# Substitutions in a minibinder against a Spiroplasma SRA-like protein

The starting design is a 66-residue minibinder that lays its first two helices, and the loop between them, across a patch of strands and loops on its target, a PvuRts1 I-like SET and RING associated domain-containing protein from Spiroplasma. All structures and binding outcomes here come from computation, not from experiment.

Target sequence: MLNYKKEDKKMDVNVLQAILAKKEITTKDKIVFKLINSVLTTLFIDENRQSLLQVGYKINEQEYLWFPNLSLDNKKEQNINDGYANYLSSDGNFLYQFTATTAIDKRKSQGEKYLQNKIHFVTFGKINDKKKGIGYHFLGIFIFVGFTDEDCQTMIYQKIRDNYQLDS

Starting binder: MLTEAERELEALMRFAREQLRRSDNFEAVAKFALRLAKPRLQGELRARFERRLRRAIEEERRRKAA

Co-folded model of the target and the binder:
Amino acid sequence: MLNYKKEDKKMDVNVLQAILAKKEITTKDKIVFKLINSVLTTLFIDENRQSLLQVGYKINEQEYLWFPNLSLDNKKEQNINDGYANYLSSDGNFLYQFTATTAIDKRKSQGEKYLQNKIHFVTFGKINDKKKGIGYHFLGIFIFVGFTDEDCQTMIYQKIRDNYQLDS
Amino acid sequence: MLTEAERELEALMRFAREQLRRSDNFEAVAKFALRLAKPRLQGELRARFERRLRRAIEEERRRKAA
Repeated sequence: MLNYKKEDKKMDVNVLQAILAKKEITTKDKIVFKLINSVLTTLFIDENRQSLLQVGYKINEQEYLWFPNLSLDNKKEQNINDGYANYLSSDGNFLYQFTATTAIDKRKSQGEKYLQNKIHFVTFGKINDKKKGIGYHFLGIFIFVGFTDEDCQTMIYQKIRDNYQLDS
Repeated sequence: MLTEAERELEALMRFAREQLRRSDNFEAVAKFALRLAKPRLQGELRARFERRLRRAIEEERRRKAA
């Protein structure tokens, strides 16, 4: 039984059913989730909608869900003056996350943890699509690979896979 | 038909213009945009991005000063 919020009525149920039947989501699947909760309740079998939220979207010891905001025309969510910006390369293979509000040593420590534990980020990016509006698109599996410069303001994530196997 | 590098240039320009509209710190935006361009654009395309970025900054300065 599909479990999604009423507000996500524009989600293509036929595409979702095909994804669930093959137990795999790919970057070629044309599905947009309006809500983070719809991703959690339909793909990750989180019937208690708070379980993944309470553990920071940790699916397991090596896989984290991630919902980066990539909408360029959302007037208040990407602003370098506010110390936050995300950029996805045009080929979709690199995600750059700028943050200036977190202390440098904390950013370095977090990046080292991601490298040591080989964390795979199961990534659903918030994108403002001209036709489908703002919503979450599956972008692939990313890993942290370093910083752009010595000041560590911009973290670099590289896509390593275009698909994710769903649990049965 | 645009090449992958030309698509990247246009994507970087769209990003940079939006950041310039929402930020009064044009030097920080320029520094960040150039850092993004460094691993993605080479040669003439990088030079073209740098020229377009400089022009976009000048245009936005004029717009916000008016």

On binder helix 1, E8 hydrogen-bonds to target Y87 and S90, L12 rests on Y87, and F15 spans Y87 and L72. In the loop, S23 hydrogen-bonds to target N81. Helix 2 sets F32 against target I80, F98 and T154, and L36 against Y87 and Y96, while R35 and R40 pair with target aspartates. Throughout, residues numbered above 66 are the target's, and the others named are the binder's. This design is the first lead.

## Round 1: R35L

With R35L in place, the binder is predicted to fall far short of the starting design. The arginine forms salt bridges with target D149 and D151, whereas the leucine variant has no reliable pose. A greasy side chain may be unwelcome beside this acidic loop, so R35 stays.

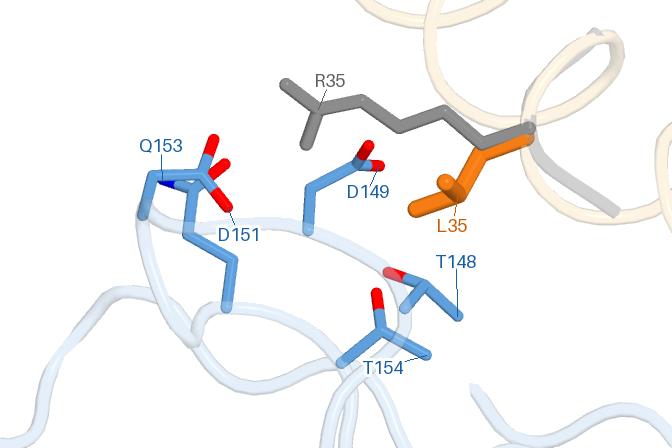
R35L laid onto the earlier pose, with the old side chain gray, the new one orange, and target D149, D151 and their neighbours blue. Throughout, dashed lines are the polar contacts of just the one model drawn; a bond that most other predictions lack is treated as absent in the text.

## Round 2: L12P

If L12P is introduced, the computed verdict is severe impairment. Leucine lies against target Y87, and with proline the binder cannot be placed with confidence. Proline lacks the amide hydrogen a helix needs, so it probably distorts helix 1 as well.

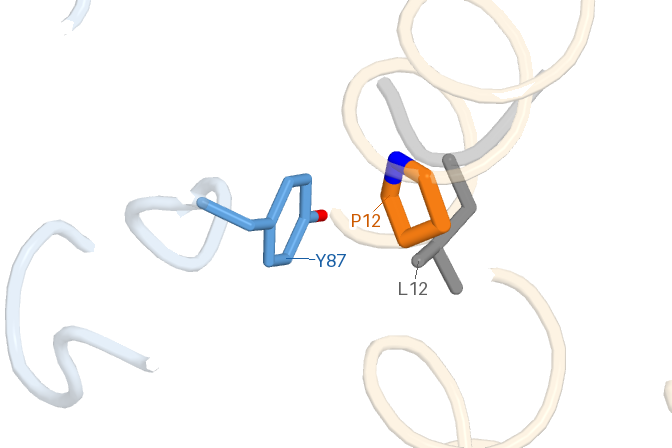
L12P laid onto the earlier pose, beside target Y87.

## Round 3: A11H

A11H is worth a look, because it improves predicted binding. Alanine on helix 1 only grazes target Y87 and S90. Histidine reaches both, adds S89 and hydrogen-bonds to the L88 backbone, although binder E8 loses its packing on S90. A polar ring seems well suited to the end of this strand, and A11H becomes the current lead.

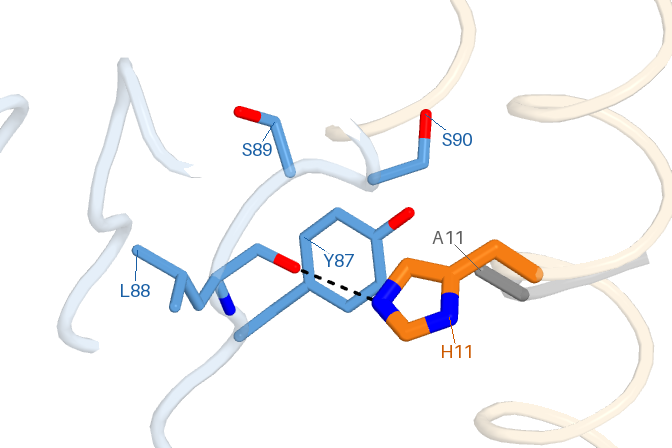
A11H with target Y87, L88, S89 and S90.

## Round 4: F32S/L36Q

The F32S/L36Q variant, modelled with the target, is seemingly a much weaker binder. F32 and L36 together cover a largely hydrophobic surface that includes target I80, Y87, Y96 and F98, and their polar replacements yield no convincing complex. Lost burial is the likely cause, though this round cannot divide the blame.

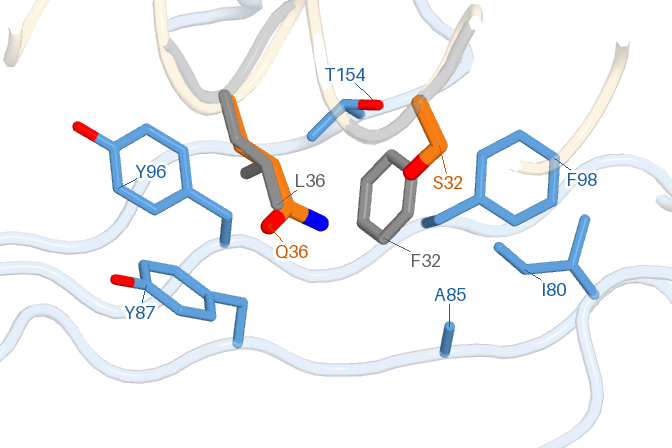
F32S/L36Q laid onto the earlier pose, with target I80, Y87, Y96 and F98.

## Round 5: E8N

According to the prediction, E8N makes the binder far worse at holding the target. Glutamate hydrogen-bonds to target Y87 and to both the side chain and backbone of S90. Asparagine is shorter and neutral, and either difference could be why no dependable pose emerges.

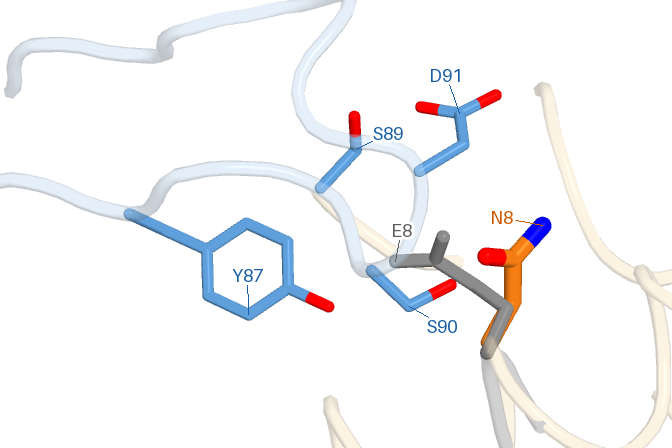
E8N laid onto the earlier pose, near target Y87, S90 and D91.

## Round 6: R40K

Upon R40K, the complex is expected to form about as readily. Lysine preserves the salt bridge from helix 2 to target D91 and leans on F94 instead of Y96. Either positive side chain apparently serves, and the current lead keeps its arginine.

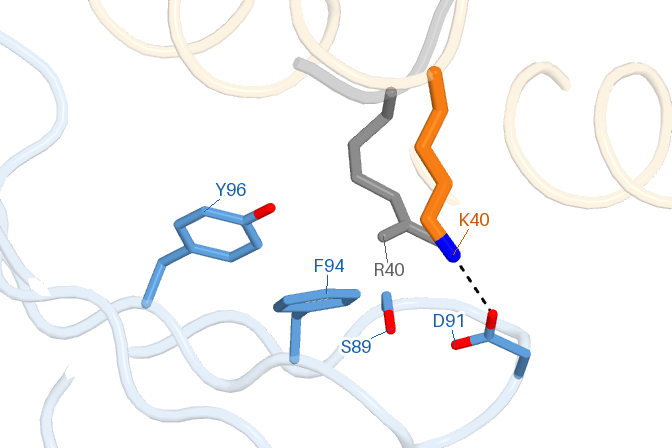
R40K with target D91, F94 and Y96.

## Round 7: L36I

With L36I in place, the modelled binder outbinds the current lead by a wide margin. Isoleucine touches the same target residues as leucine, Y87 and Y96, so its own contacts do not explain the gain. Its branching may reseat the helices: binder F32 now reaches Y96, and L12 and Q19 gain hydrogen bonds, while a few other contacts lapse. L36I is carried forward with A11H.

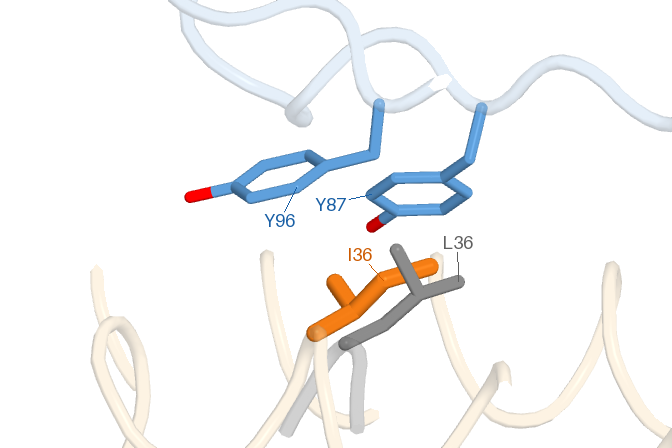
L36I with target Y87 and Y96.

## Round 8: A28V

If A28V is introduced, the computed verdict is essentially no change. Alanine, early in helix 2, scarcely meets target I80, while valine sits against I80 and F98. Neighbouring binder V29 gives up its own contact with I80, which may offset the gain. The substitution is not kept.

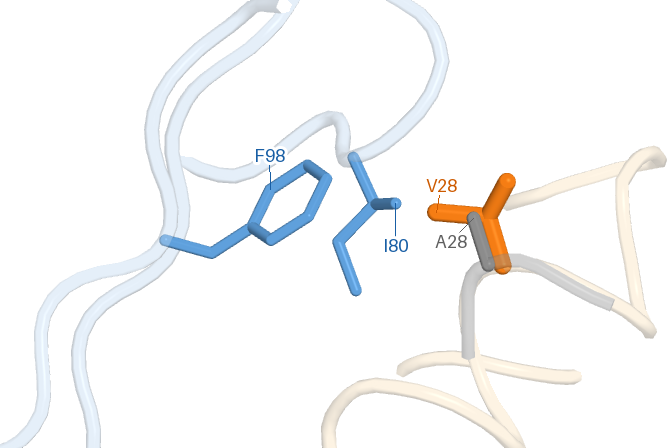
A28V with target I80 and F98.

## Round 9: Q19Y

Q19Y is worth a look, because it leaves predicted binding about where it was. Glutamine on helix 1 hydrogen-bonds to the backbone of target I80, whereas tyrosine nestles among L72, I80 and A85. This looks like an even trade of polar contact for packing, and Q19 stays.

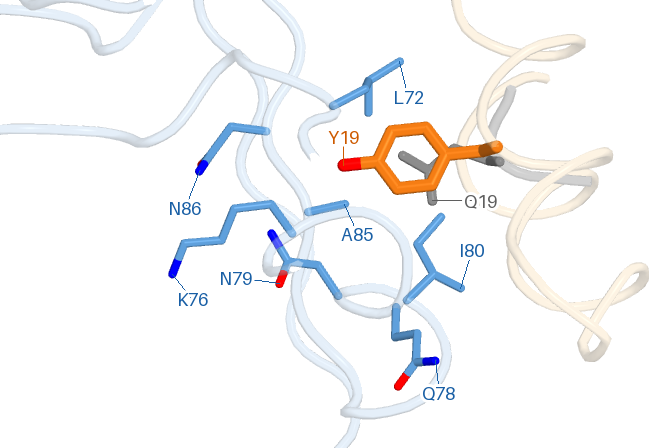
Q19Y with target L72, I80 and A85.

## Round 10: F15I

The F15I variant comes out of the modelling as a far weaker binder. Phenylalanine bridges target L72 and Y87, and isoleucine leaves the binder's placement uncertain. Both are hydrophobic, so the reach or flat face of the ring is probably what matters.

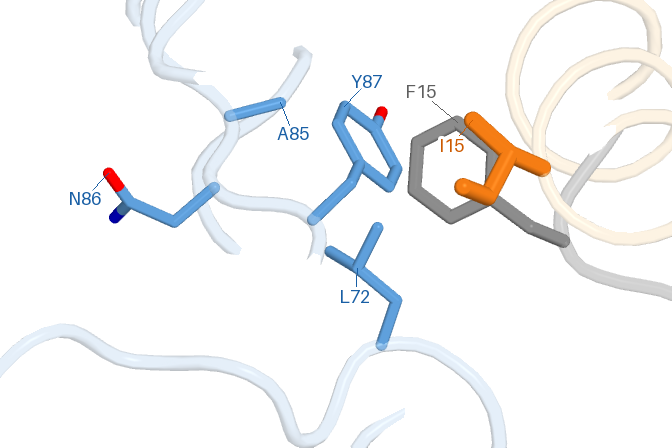
F15I with target L72, A85, N86 and Y87.

## Round 11: R7V/R22E

According to the prediction, R7V/R22E makes the binder no better or worse at holding the target. Position 7 merely brushes target S90 with either side chain. R22 contacts target L72, N74 and N79, while glutamate only skims K76 and N81. Both helix 1 arginines seem dispensable, and the current lead is unchanged.

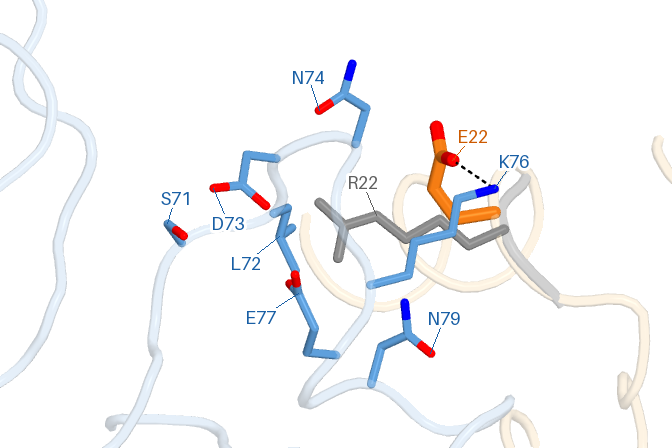
R22E with target L72, N74, K76 and N79.

## Round 12: R35S

Upon R35S, the complex is expected to form more readily. Serine gives up the salt bridges to target D149 and D151 but tucks against T154 and hydrogen-bonds to it. Binder K31 takes over the pairing with D151, and A28 and F32 gain packing.

The loss of arginine alone therefore cannot explain R35L. A small polar residue probably fits where a bulky apolar one does not. R35S joins the current lead.

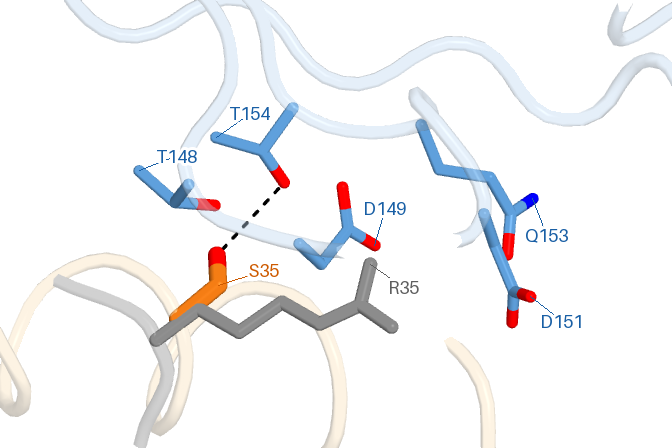
R35S with target D149, D151 and T154.

## Round 13: D24S/A28Y

With D24S/A28Y in place, the binder is predicted to outbind the current lead. In the loop, aspartate hardly reaches target N81, whereas serine hydrogen-bonds to it through its own backbone. Tyrosine keeps alanine's contacts with target I80 and F98 and extends to N81, G83 and A100. Binder K38 also gains a salt bridge to D149.

The ring may help by covering surface that valine could not reach, but neither substitution is tested alone. Both are carried forward.

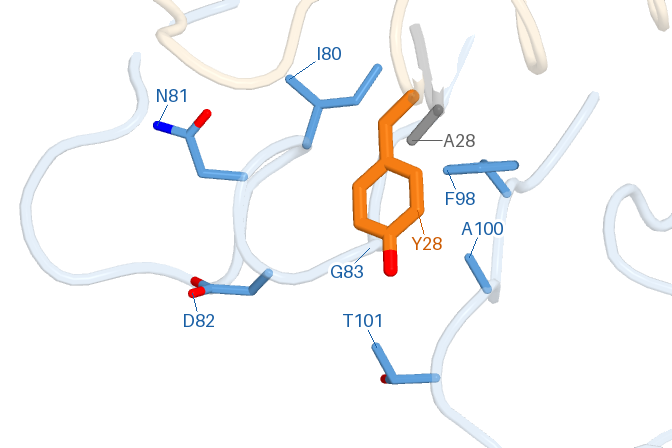
A28Y with target I80, N81, G83, F98 and A100.

## Round 14: E8K

If E8K is introduced, the computed verdict is a large loss of binding. Glutamate sits near the like charge of target D91, so lysine might seem a natural partner. Yet the arrangement that bonds E8 to Y87 and S90 gives way to no trustworthy pose. The nearest charge is evidently a poor guide here.

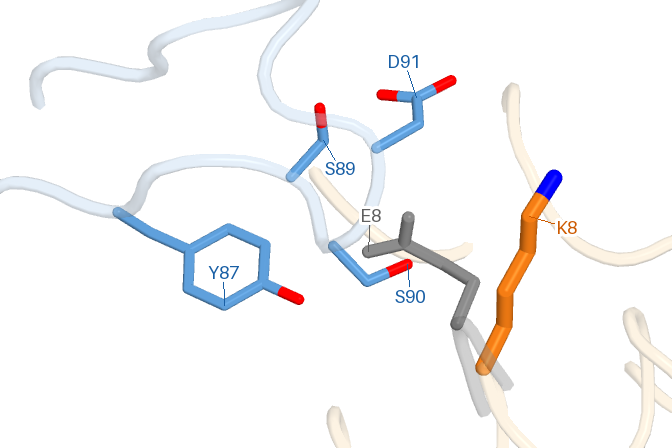
E8K with target Y87, S90 and D91.

## Round 15: E8D

E8D is worth a look, because it hardly moves predicted binding. Aspartate loses glutamate's hydrogen bonds and only grazes target Y87 and S90, but new hydrogen bonds from binder H11 to Y87 and R40 to Y96 may compensate. Set beside the similarly sized asparagine, this suggests that negative charge matters, although the contacts do not show why. E8 is retained.

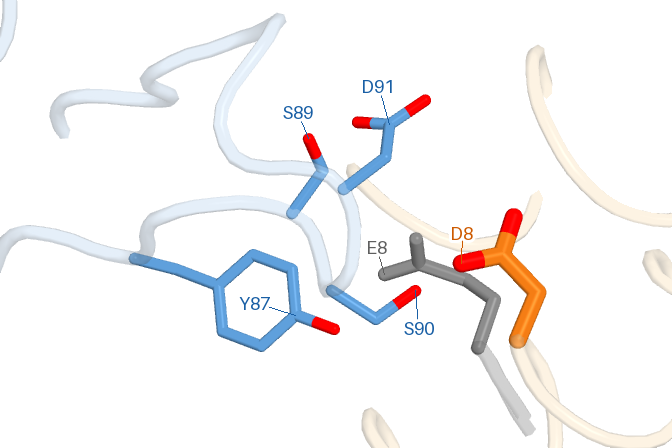
E8D with target Y87, S90 and D91.

## Round 16: F32T

Modelled in complex, the F32T variant is seemingly a much weaker binder. In the current lead, F32 is surrounded by target I80, T154 and the strand segments A85 to Y87 and Y96 to F98. Threonine touches only F98, and binder S24 and N25 lose their backbone hydrogen bonds to N81. It is presumably too small to fill the site.

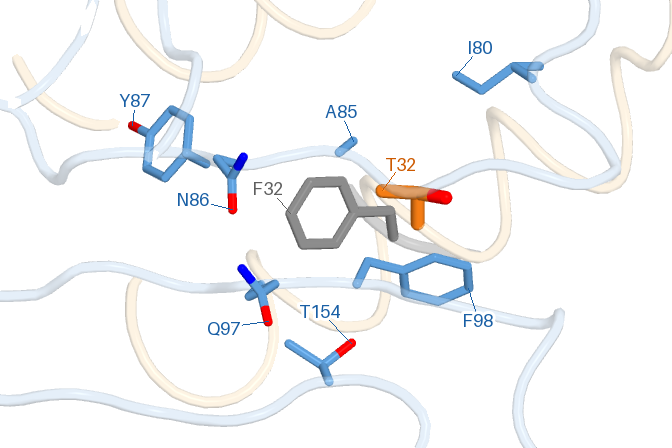
F32T with target I80, A85, Y87, F98 and T154.

## Round 17: N25S/F32Y

According to the prediction, N25S/F32Y makes the binder far worse at holding the target. N25 contacts target N81, whereas serine finds no lasting partner. Tyrosine hydrogen-bonds to the backbones of target A85 and Y96 but retains packing only with A85 and F98, and binder S24 and Y28 lose contacts too. The hydroxyl may push the ring out of its seat, though N25S could share the blame. Neither is kept.

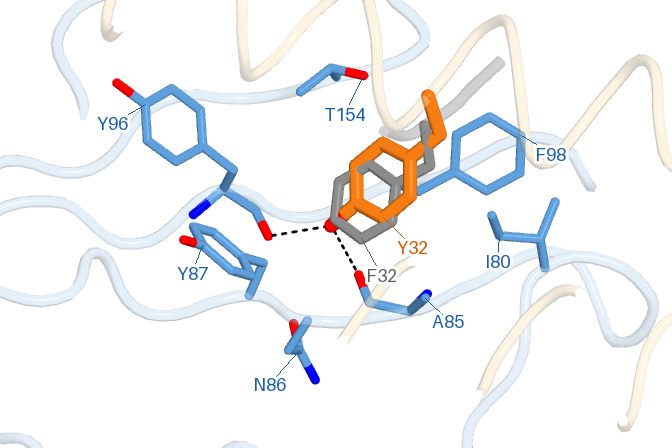
F32Y with target A85, Y87, Y96 and F98.

## The final design: A11H/D24S/A28Y/R35S/L36I

The lead from round 13 ranks highest in the series. Its predicted binding is far better than that of the starting design, and its interface is modelled with confidence.

Final binder: MLTEAERELEHLMRFAREQLRRSSNFEYVAKFALSIAKPRLQGELRARFERRLRRAIEEERRRKAA

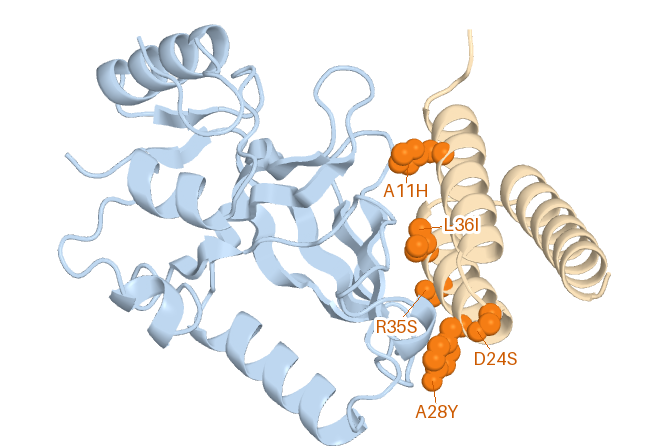
The whole final complex, with the target pale blue, the binder pale orange and the side chains that differ from the start as orange spheres.

## What this target wants from a binder

The predictions favor a closely fitted hydrophobic centre: F32 among target I80, Y87, Y96 and F98, F15 across L72 and Y87, and isoleucine in preference to leucine at 36. Around it, they favor an acidic residue at 8, histidine at 11 to reach the target backbone, and a small polar side chain at 35 beside T154. Tyrosine at 28 and serine at 24 are favored as a pair near target N81.

There is room to vary binder positions 7, 19 and 22, and either arginine or lysine at 40 can face target D91. The models argue against proline at 12, isoleucine at 15, leucine at 35, and asparagine or lysine at 8. Position 32 is best left as phenylalanine, since every variant that replaces it, alone or alongside another substitution, is predicted to bind far worse.